# Side-chain edits at the interface of a minibinder and an ATPase

The target is a protein from Burkholderiales annotated as an ATPase.

Target sequence: MPTTAAATQTAASVRIDRHYRAAPEKVWRAWTDPQALSCWFGPGEQPSLVTADLDVREGGRFVLAFKTPDGETQQASGVYQTVEPARRLVFSWTWKGTPERISRISIALTPAGDGGTDLSFVHDRFFDDTSRANHERGWQLFFVNLDRFVRQQEERSA

The starting design is a 64-residue minibinder: QSSPFEKLAKGFNASDLDRLVEILIKLMEYLDDEDDDDDEDSDELRRIQNILLAIFLRFWFGNF

The site on the target combines a helix running through Asn134, Arg137, Leu141, Val144 and Arg148, loops around Pro43 and Pro69, and the strand residues Thr68 and Trp95. All structures and effects here are model predictions, untested by experiment.

Each candidate is made from, and compared with, the best design so far, called the reference. Edited residues belong to the binder, and the partners they touch belong to the target.

## Val21 to Tyr, Arg58 to His, Asn63 to Ser

Problem: Val21, in helix 2, packs against Arg137 and Gln140. Arg58, in helix 3, forms salt bridges with Asp70 and Glu72, and the loop residue Asn63 makes a backbone hydrogen bond to Asn134. What follows from changing all three?

Solution: Predicted affinity falls sharply. Tyr21 additionally reaches Leu141, but His58 and Ser63 have no lasting partners, and the binder's Ile25 leaves the target's Val144. The tyrosine may be displacing helix 2, though the edits cannot be separated.

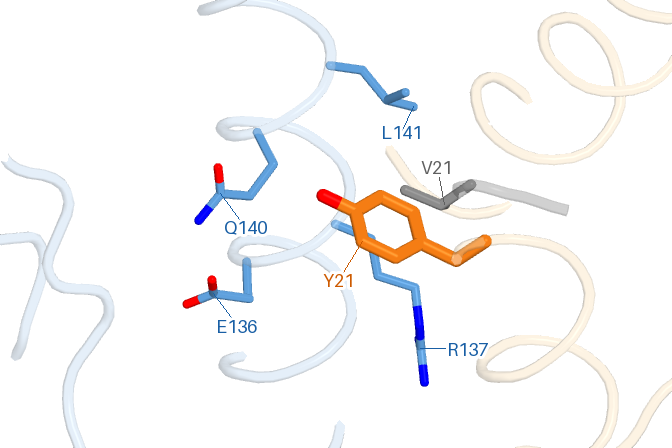
Val21 to Tyr near Arg137, Gln140 and Leu141, with the old side chain gray, the new one orange and target residues blue. Only one of the repeated predictions is pictured each time, with dashes for its possible hydrogen bonds; the text follows the consensus of the predictions, so the two can differ.

## Asp18 to Ile, Val21 to Trp, Phe64 to Tyr

Problem: Asp18, in helix 2, pairs with Arg137, which Val21 also touches. The terminal Phe64 rests on Trp95 and His135. How do these larger side chains fare?

Solution: The candidate is strongly disfavored by the calculation, which cannot place it reliably on the target. No contacts can be read, but removing a negative charge while adding bulk beside Arg137 is a plausible cause.

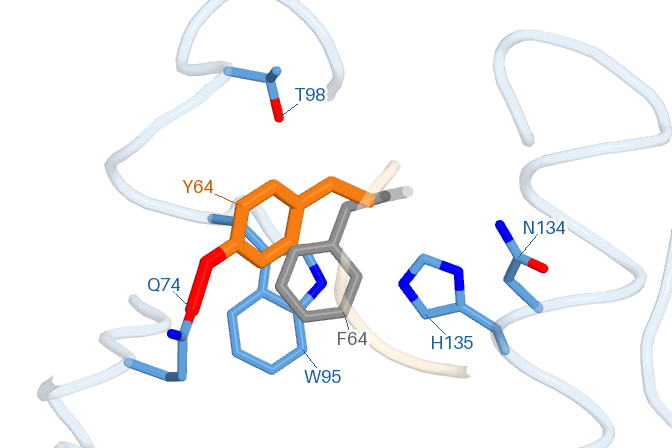
Phe64 to Tyr, with the target's Trp95, Asn134 and His135.

## Phe61 to Met, Phe64 to Tyr

Problem: Phe61, in the final loop, lies against Phe66, Thr68 and Gln74, and Phe64 against Trp95 and His135. What happens when both change?

Solution: Predicted affinity is about the same. Met61 meets Gln74 and Trp95, while Tyr64 only grazes Thr130. The binder's Met28 and Leu31 gain contact with the target's Gly44 and Glu45, perhaps compensating.

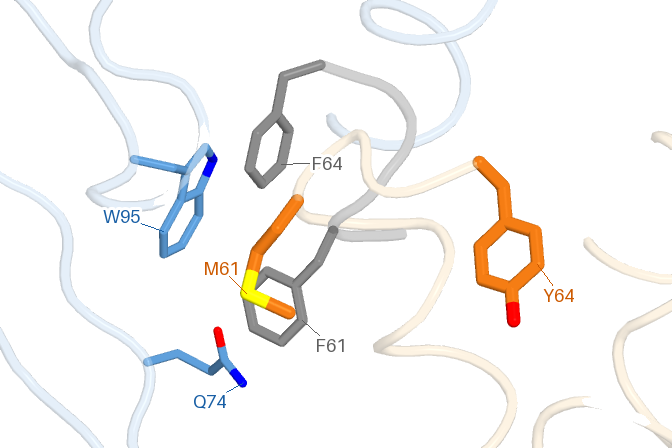
Phe61 to Met and Phe64 to Tyr near Gln74 and Trp95, with the old binder overlaid on the new pose.

## Asp33 to Glu, Phe61 to Leu

Problem: Asp33, in helix 2, has no regular partner, while Phe61 touches Phe66, Thr68 and Gln74. What do a longer acid and an aliphatic side chain do?

Solution: The calculation has no real preference. Glu33 stays out of contact, and Leu61 keeps Thr68 and Gln74 without Phe66, suggesting that the ring is dispensable. Phe61 remains in the reference.

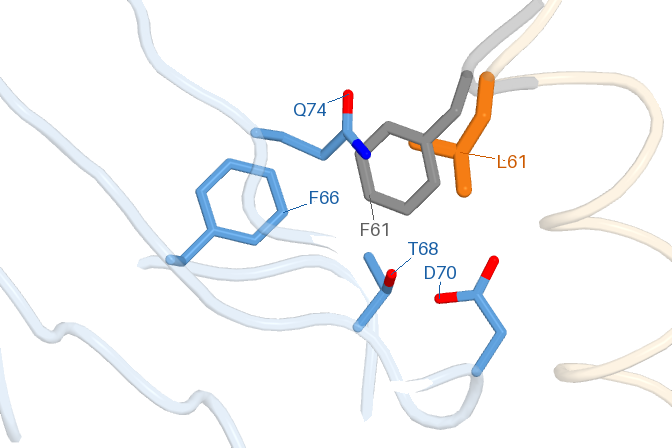
Phe61 to Leu among the target's Phe66, Thr68 and Gln74.

## Val21 to Tyr, Met28 to Arg, Trp60 to Met

Problem: In helix 2, Val21 touches Arg137 and Gln140, and Met28 touches Val144. Trp60, in helix 3, hydrogen-bonds with Asn134 and nestles among Phe66, Trp95, Gly138 and Phe142. Which way does this combination go?

Solution: It is predicted to bind worse. Arg28 hydrogen-bonds to Asn145 and the Pro43 backbone, but sits near the like-charged Arg148. Met60 retains only packing on Asn134 and Gly138. Repulsion or the bulk of Tyr21 may contribute, since the binder's Ile25 again leaves the target's Val144.

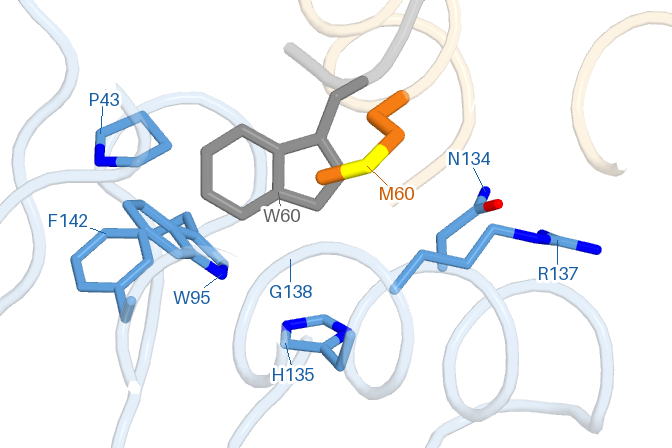
Trp60 to Met, with the target's Trp95, Asn134, Gly138 and Phe142.

## Leu53 to Met, Arg58 to Lys

Problem: In helix 3, Leu53 sits on Pro43, and Arg58 pairs with Asp70 and Glu72. Do these conservative edits matter?

Solution: Predicted binding hardly changes. Met53 extends to Gly44 and Leu141, and Lys58 keeps only the Asp70 salt bridge. The gains and losses may cancel, or both may be minor.

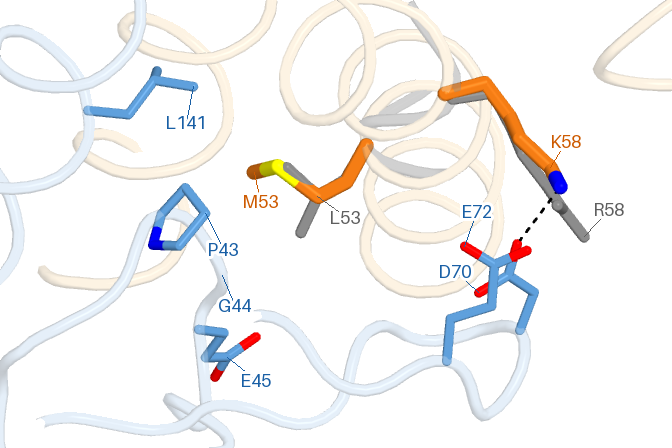
Leu53 to Met and Arg58 to Lys near Pro43, Leu141, Asp70 and Glu72.

## Val21 to Leu, Ile25 to Val, Phe61 to Met

Problem: Val21 touches Arg137 and Gln140, its helix neighbor Ile25 touches Gln140 and Val144, and Phe61 touches Phe66, Thr68 and Gln74. What if all stay hydrophobic but change shape?

Solution: This candidate is predicted to bind much worse. Leu21 adds Leu141, Val25 loses Gln140, and Met61 loses Phe66. Because Met61 was tolerated earlier, the fit of helix 2 is the likelier cause.

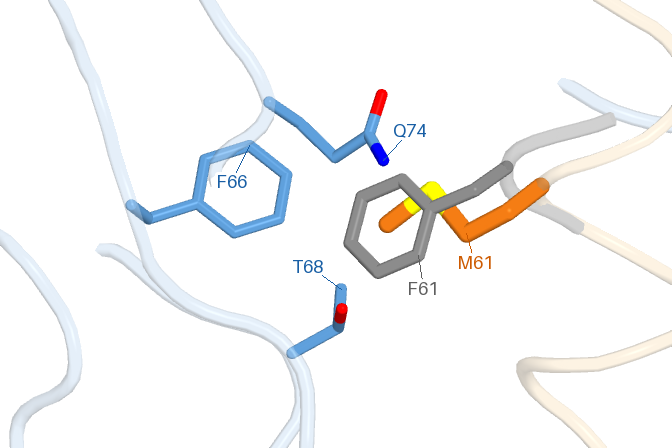
Phe61 to Met beside the target's Phe66, Thr68 and Gln74.

## Gln49 to Met, Phe56 to Trp, Phe64 to Met

Problem: In helix 3, Gln49 brushes Glu45, and Phe56 lies on Arg137 and Leu141. Phe64 contacts Trp95 and His135. How does this set compare?

Solution: Predicted affinity falls. Met49 packs against Glu45 and Trp56 adds Gly138, while Met64 merely skims Asn134. Tyr64 gave up the same partners without a net penalty, so crowding by Trp56 is another possible explanation.

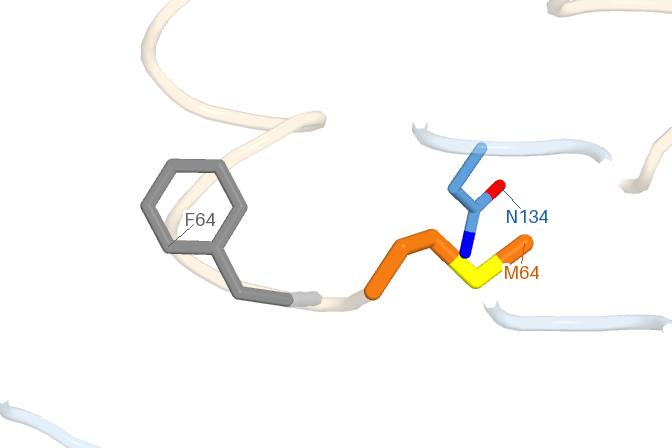
Phe64 to Met near Asn134, with the old binder overlaid on the new pose.

## Phe61 to Lys, Asn63 to Glu

Problem: Phe61 packs against Phe66, Thr68 and Gln74, and the Asn63 backbone bonds to Asn134. What does charging this loop do?

Solution: The calculation rates the candidate level with the reference. Lys61 finds no stable partner, and Glu63 lightly touches Thr98, Ser131 and His135. The original contacts apparently contribute little, or are offset as the binder's Asn50 and Leu53 reach the target's Pro69.

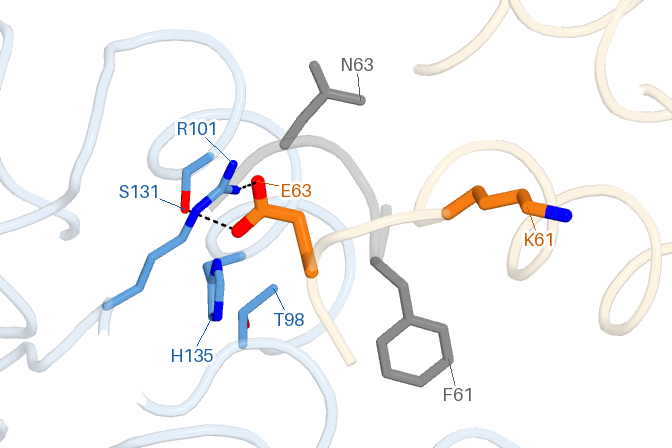
Phe61 to Lys and Asn63 to Glu near Thr98, Ser131 and His135, with the old binder overlaid on the new pose.

## Asp33 to Glu, Leu53 to Ala, Arg58 to Tyr

Problem: Asp33 is free of the target, Leu53 touches Pro43, and Arg58 pairs with Asp70 and Glu72. What is the effect of less bulk at 53 and no charge at 58?

Solution: Predicted affinity holds roughly steady. Ala53 still touches Pro43, and Tyr58 lies against Pro69 and Asp70. Ring packing may substitute for the salt bridges, which appear optional.

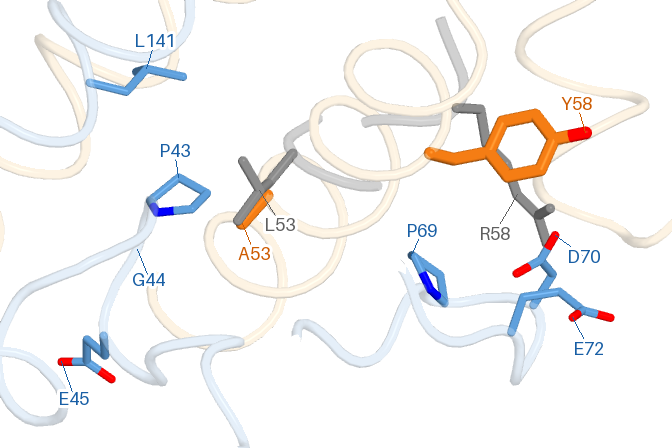
Leu53 to Ala and Arg58 to Tyr near Pro43, Pro69, Asp70 and Glu72.

## Val21 to Tyr, Asp32 to Arg, Phe61 to Lys

Problem: Val21 meets Arg137 and Gln140, Asp32 in helix 2 pairs with Arg148, and Phe61 meets Phe66, Thr68 and Gln74. How does the candidate respond?

Solution: The calculation strongly disfavors it. Lys61 forms a salt bridge with Glu72 and Tyr21 adds Leu141, but Arg32 now lies against another positive side chain, Arg148. Lys61 was tolerated before, so the charge reversal and Tyr21 are the main suspects.

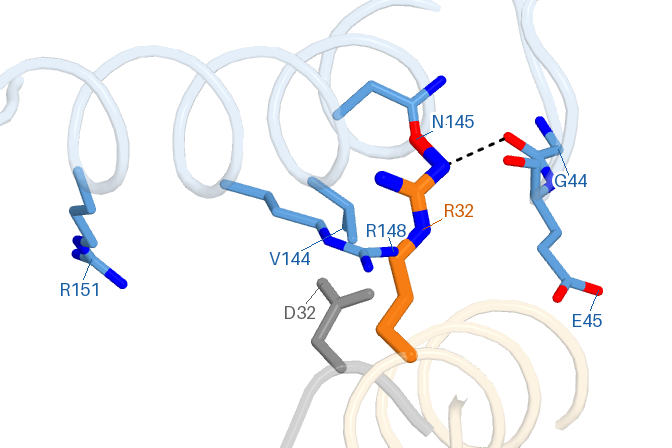
Asp32 to Arg, with the target's Glu45, Arg148 and Arg151.

## Ala54 to Ile, Trp60 to Met, Phe61 to Lys

Problem: Ala54, in helix 3, has no consistent partner. Trp60 sits among Trp95, Asn134 and Phe142, and Phe61 against Phe66, Thr68 and Gln74. What comes of enlarging the alanine and replacing both aromatics?

Solution: This candidate is predicted to bind better, and all three edits enter the reference. Ile54 packs against Pro69 and Asp70, Met60 keeps only Asn134, and Lys61 just brushes Glu72. The binder's Met28, Leu31 and Gln49 also engage the target's Gly44 or Glu45. Better packing on these loops plausibly outweighs the lost aromatic contacts, although no edit is isolated.

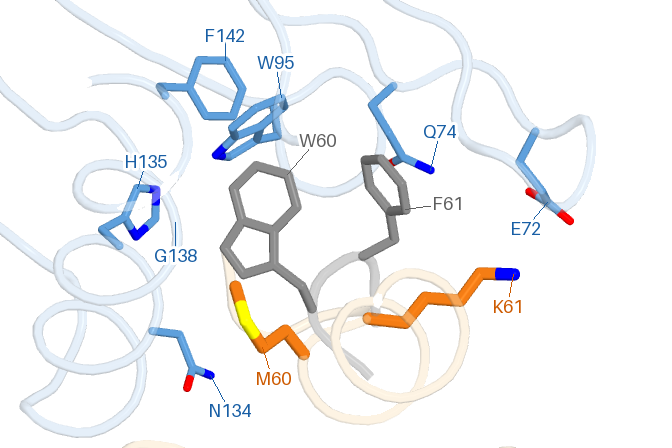
Trp60 to Met and Phe61 to Lys near Glu72, Trp95, Asn134 and Phe142.

## Ile25 to Tyr, Leu31 to Met, Leu57 to Glu

Problem: In the new reference, Ile25 touches Val144, Leu31 in helix 2 touches Glu45, and Leu57 in helix 3 touches Thr68. What do these replacements bring?

Solution: Predicted affinity drops steeply, and no dependable bound arrangement emerges. Tyr25 may be too large, or Glu57 may bury a charge near the acidic Asp70, but no contacts are available to decide.

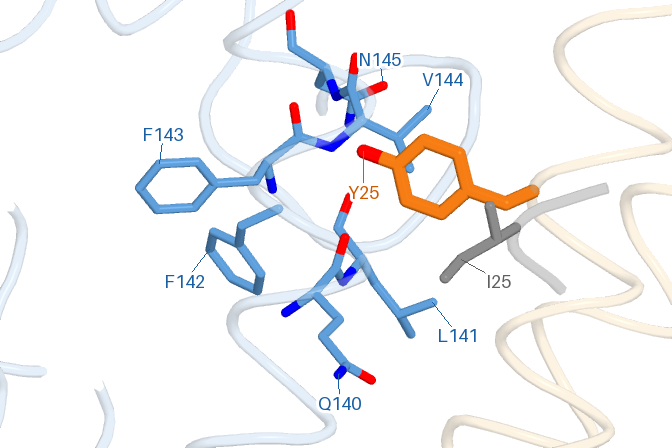
Ile25 to Tyr near Gln140, Leu141 and Val144, with the variant overlaid on the earlier design's pose.

## Ile25 to Leu, Arg46 to Lys

Problem: Ile25 rests on Val144, and Arg46, in helix 3, pairs with Glu45. What happens with an isomer and a shorter base?

Solution: The candidate is predicted to bind far worse. Leu25 trades Val144 for Gln140 and Leu141, and Lys46 loses the salt bridge. The binder's Met28 and Leu31 also leave the target's Gly44 and Glu45. Branching at 25 and reach at 46 may both help seat the helices.

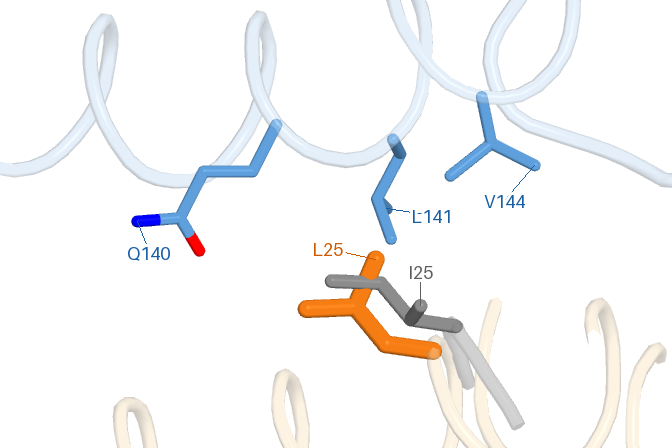
Ile25 to Leu among the target's Gln140, Leu141 and Val144.

## Ile54 to Val, Leu57 to Val

Problem: Ile54 covers Pro69 and Asp70, and Leu57 touches Thr68. What does shortening both do?

Solution: Predicted affinity is essentially unchanged. Val54 keeps the same partners, and Val57 touches Gln74 as well as Thr68. Valine seems large enough for this patch, but the reference stays.

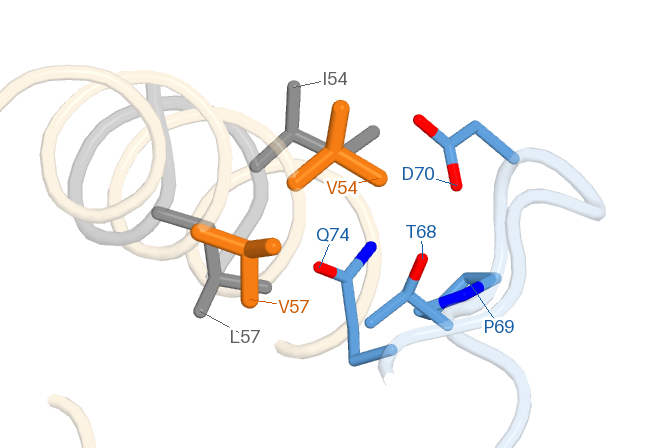
Ile54 to Val and Leu57 to Val near Thr68, Pro69, Asp70 and Gln74.

## Phe59 to Ala, Asn63 to Gly

Problem: Phe59, in helix 3, makes no sustained target contact. Asn63 touches Thr130 and bonds through its backbone to Asn134. What follows from trimming both?

Solution: Predicted affinity rises, and both edits are kept. Ala59 remains out of contact, and Gly63 preserves the backbone bond without touching Thr130. The contacts do not explain the gain, though glycine may let the loop settle with less strain.

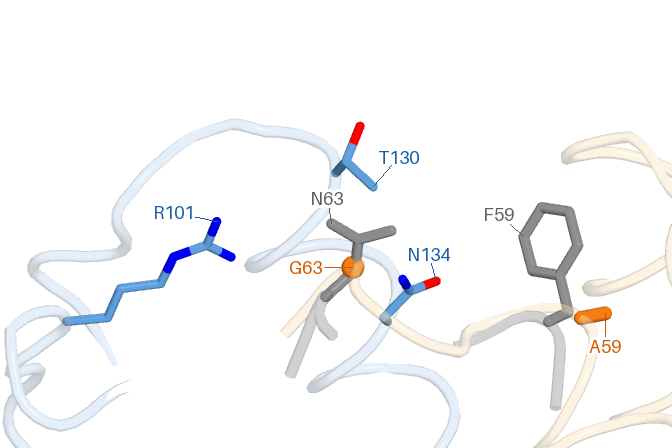
Asn63 to Gly and Phe59 to Ala, with the target's Arg101, Thr130 and Asn134.

## The final design

The best design overall carries Ile54, Ala59, Met60, Lys61 and Gly63. It has a confidently modelled interface and is predicted to bind better than the start.

Final sequence: QSSPFEKLAKGFNASDLDRLVEILIKLMEYLDDEDDDDDEDSDELRRIQNILLIIFLRAMKGGF

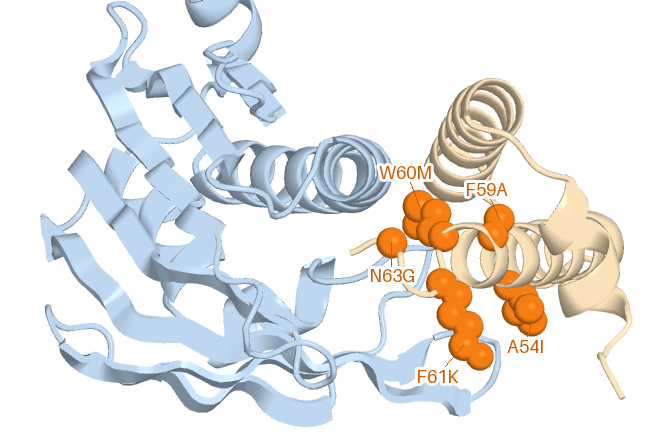
The final complex, with the target pale blue, the binder pale orange and side chains differing from the start as orange spheres.

## What this target wants from a binder

The predictions favor compact, branched hydrophobic side chains on helix 2, facing the target's Arg137, Gln140 and Val144. Every candidate that changes the binder's Val21 or Ile25 is disfavored, although always alongside other edits. They also favor keeping the binder's Asp18, Asp32 and Arg46 opposite the target's Arg137, Arg148 and Glu45.

On helix 3, the favored pattern is Ile or Val at 54 over the target's Pro69, Leu or Val at 57 against Thr68, and Phe56 against Leu141. Positions 53, 58 and 61 accept varied side chains, and 60 need not be aromatic. At the binder's tail, the favored design combines Gly63, bonded through its backbone, with Phe64 on the target's Trp95 and His135.

The predictions argue against extra bulk at 21, reshaping 25, and placing positive charge near the target's Arg148.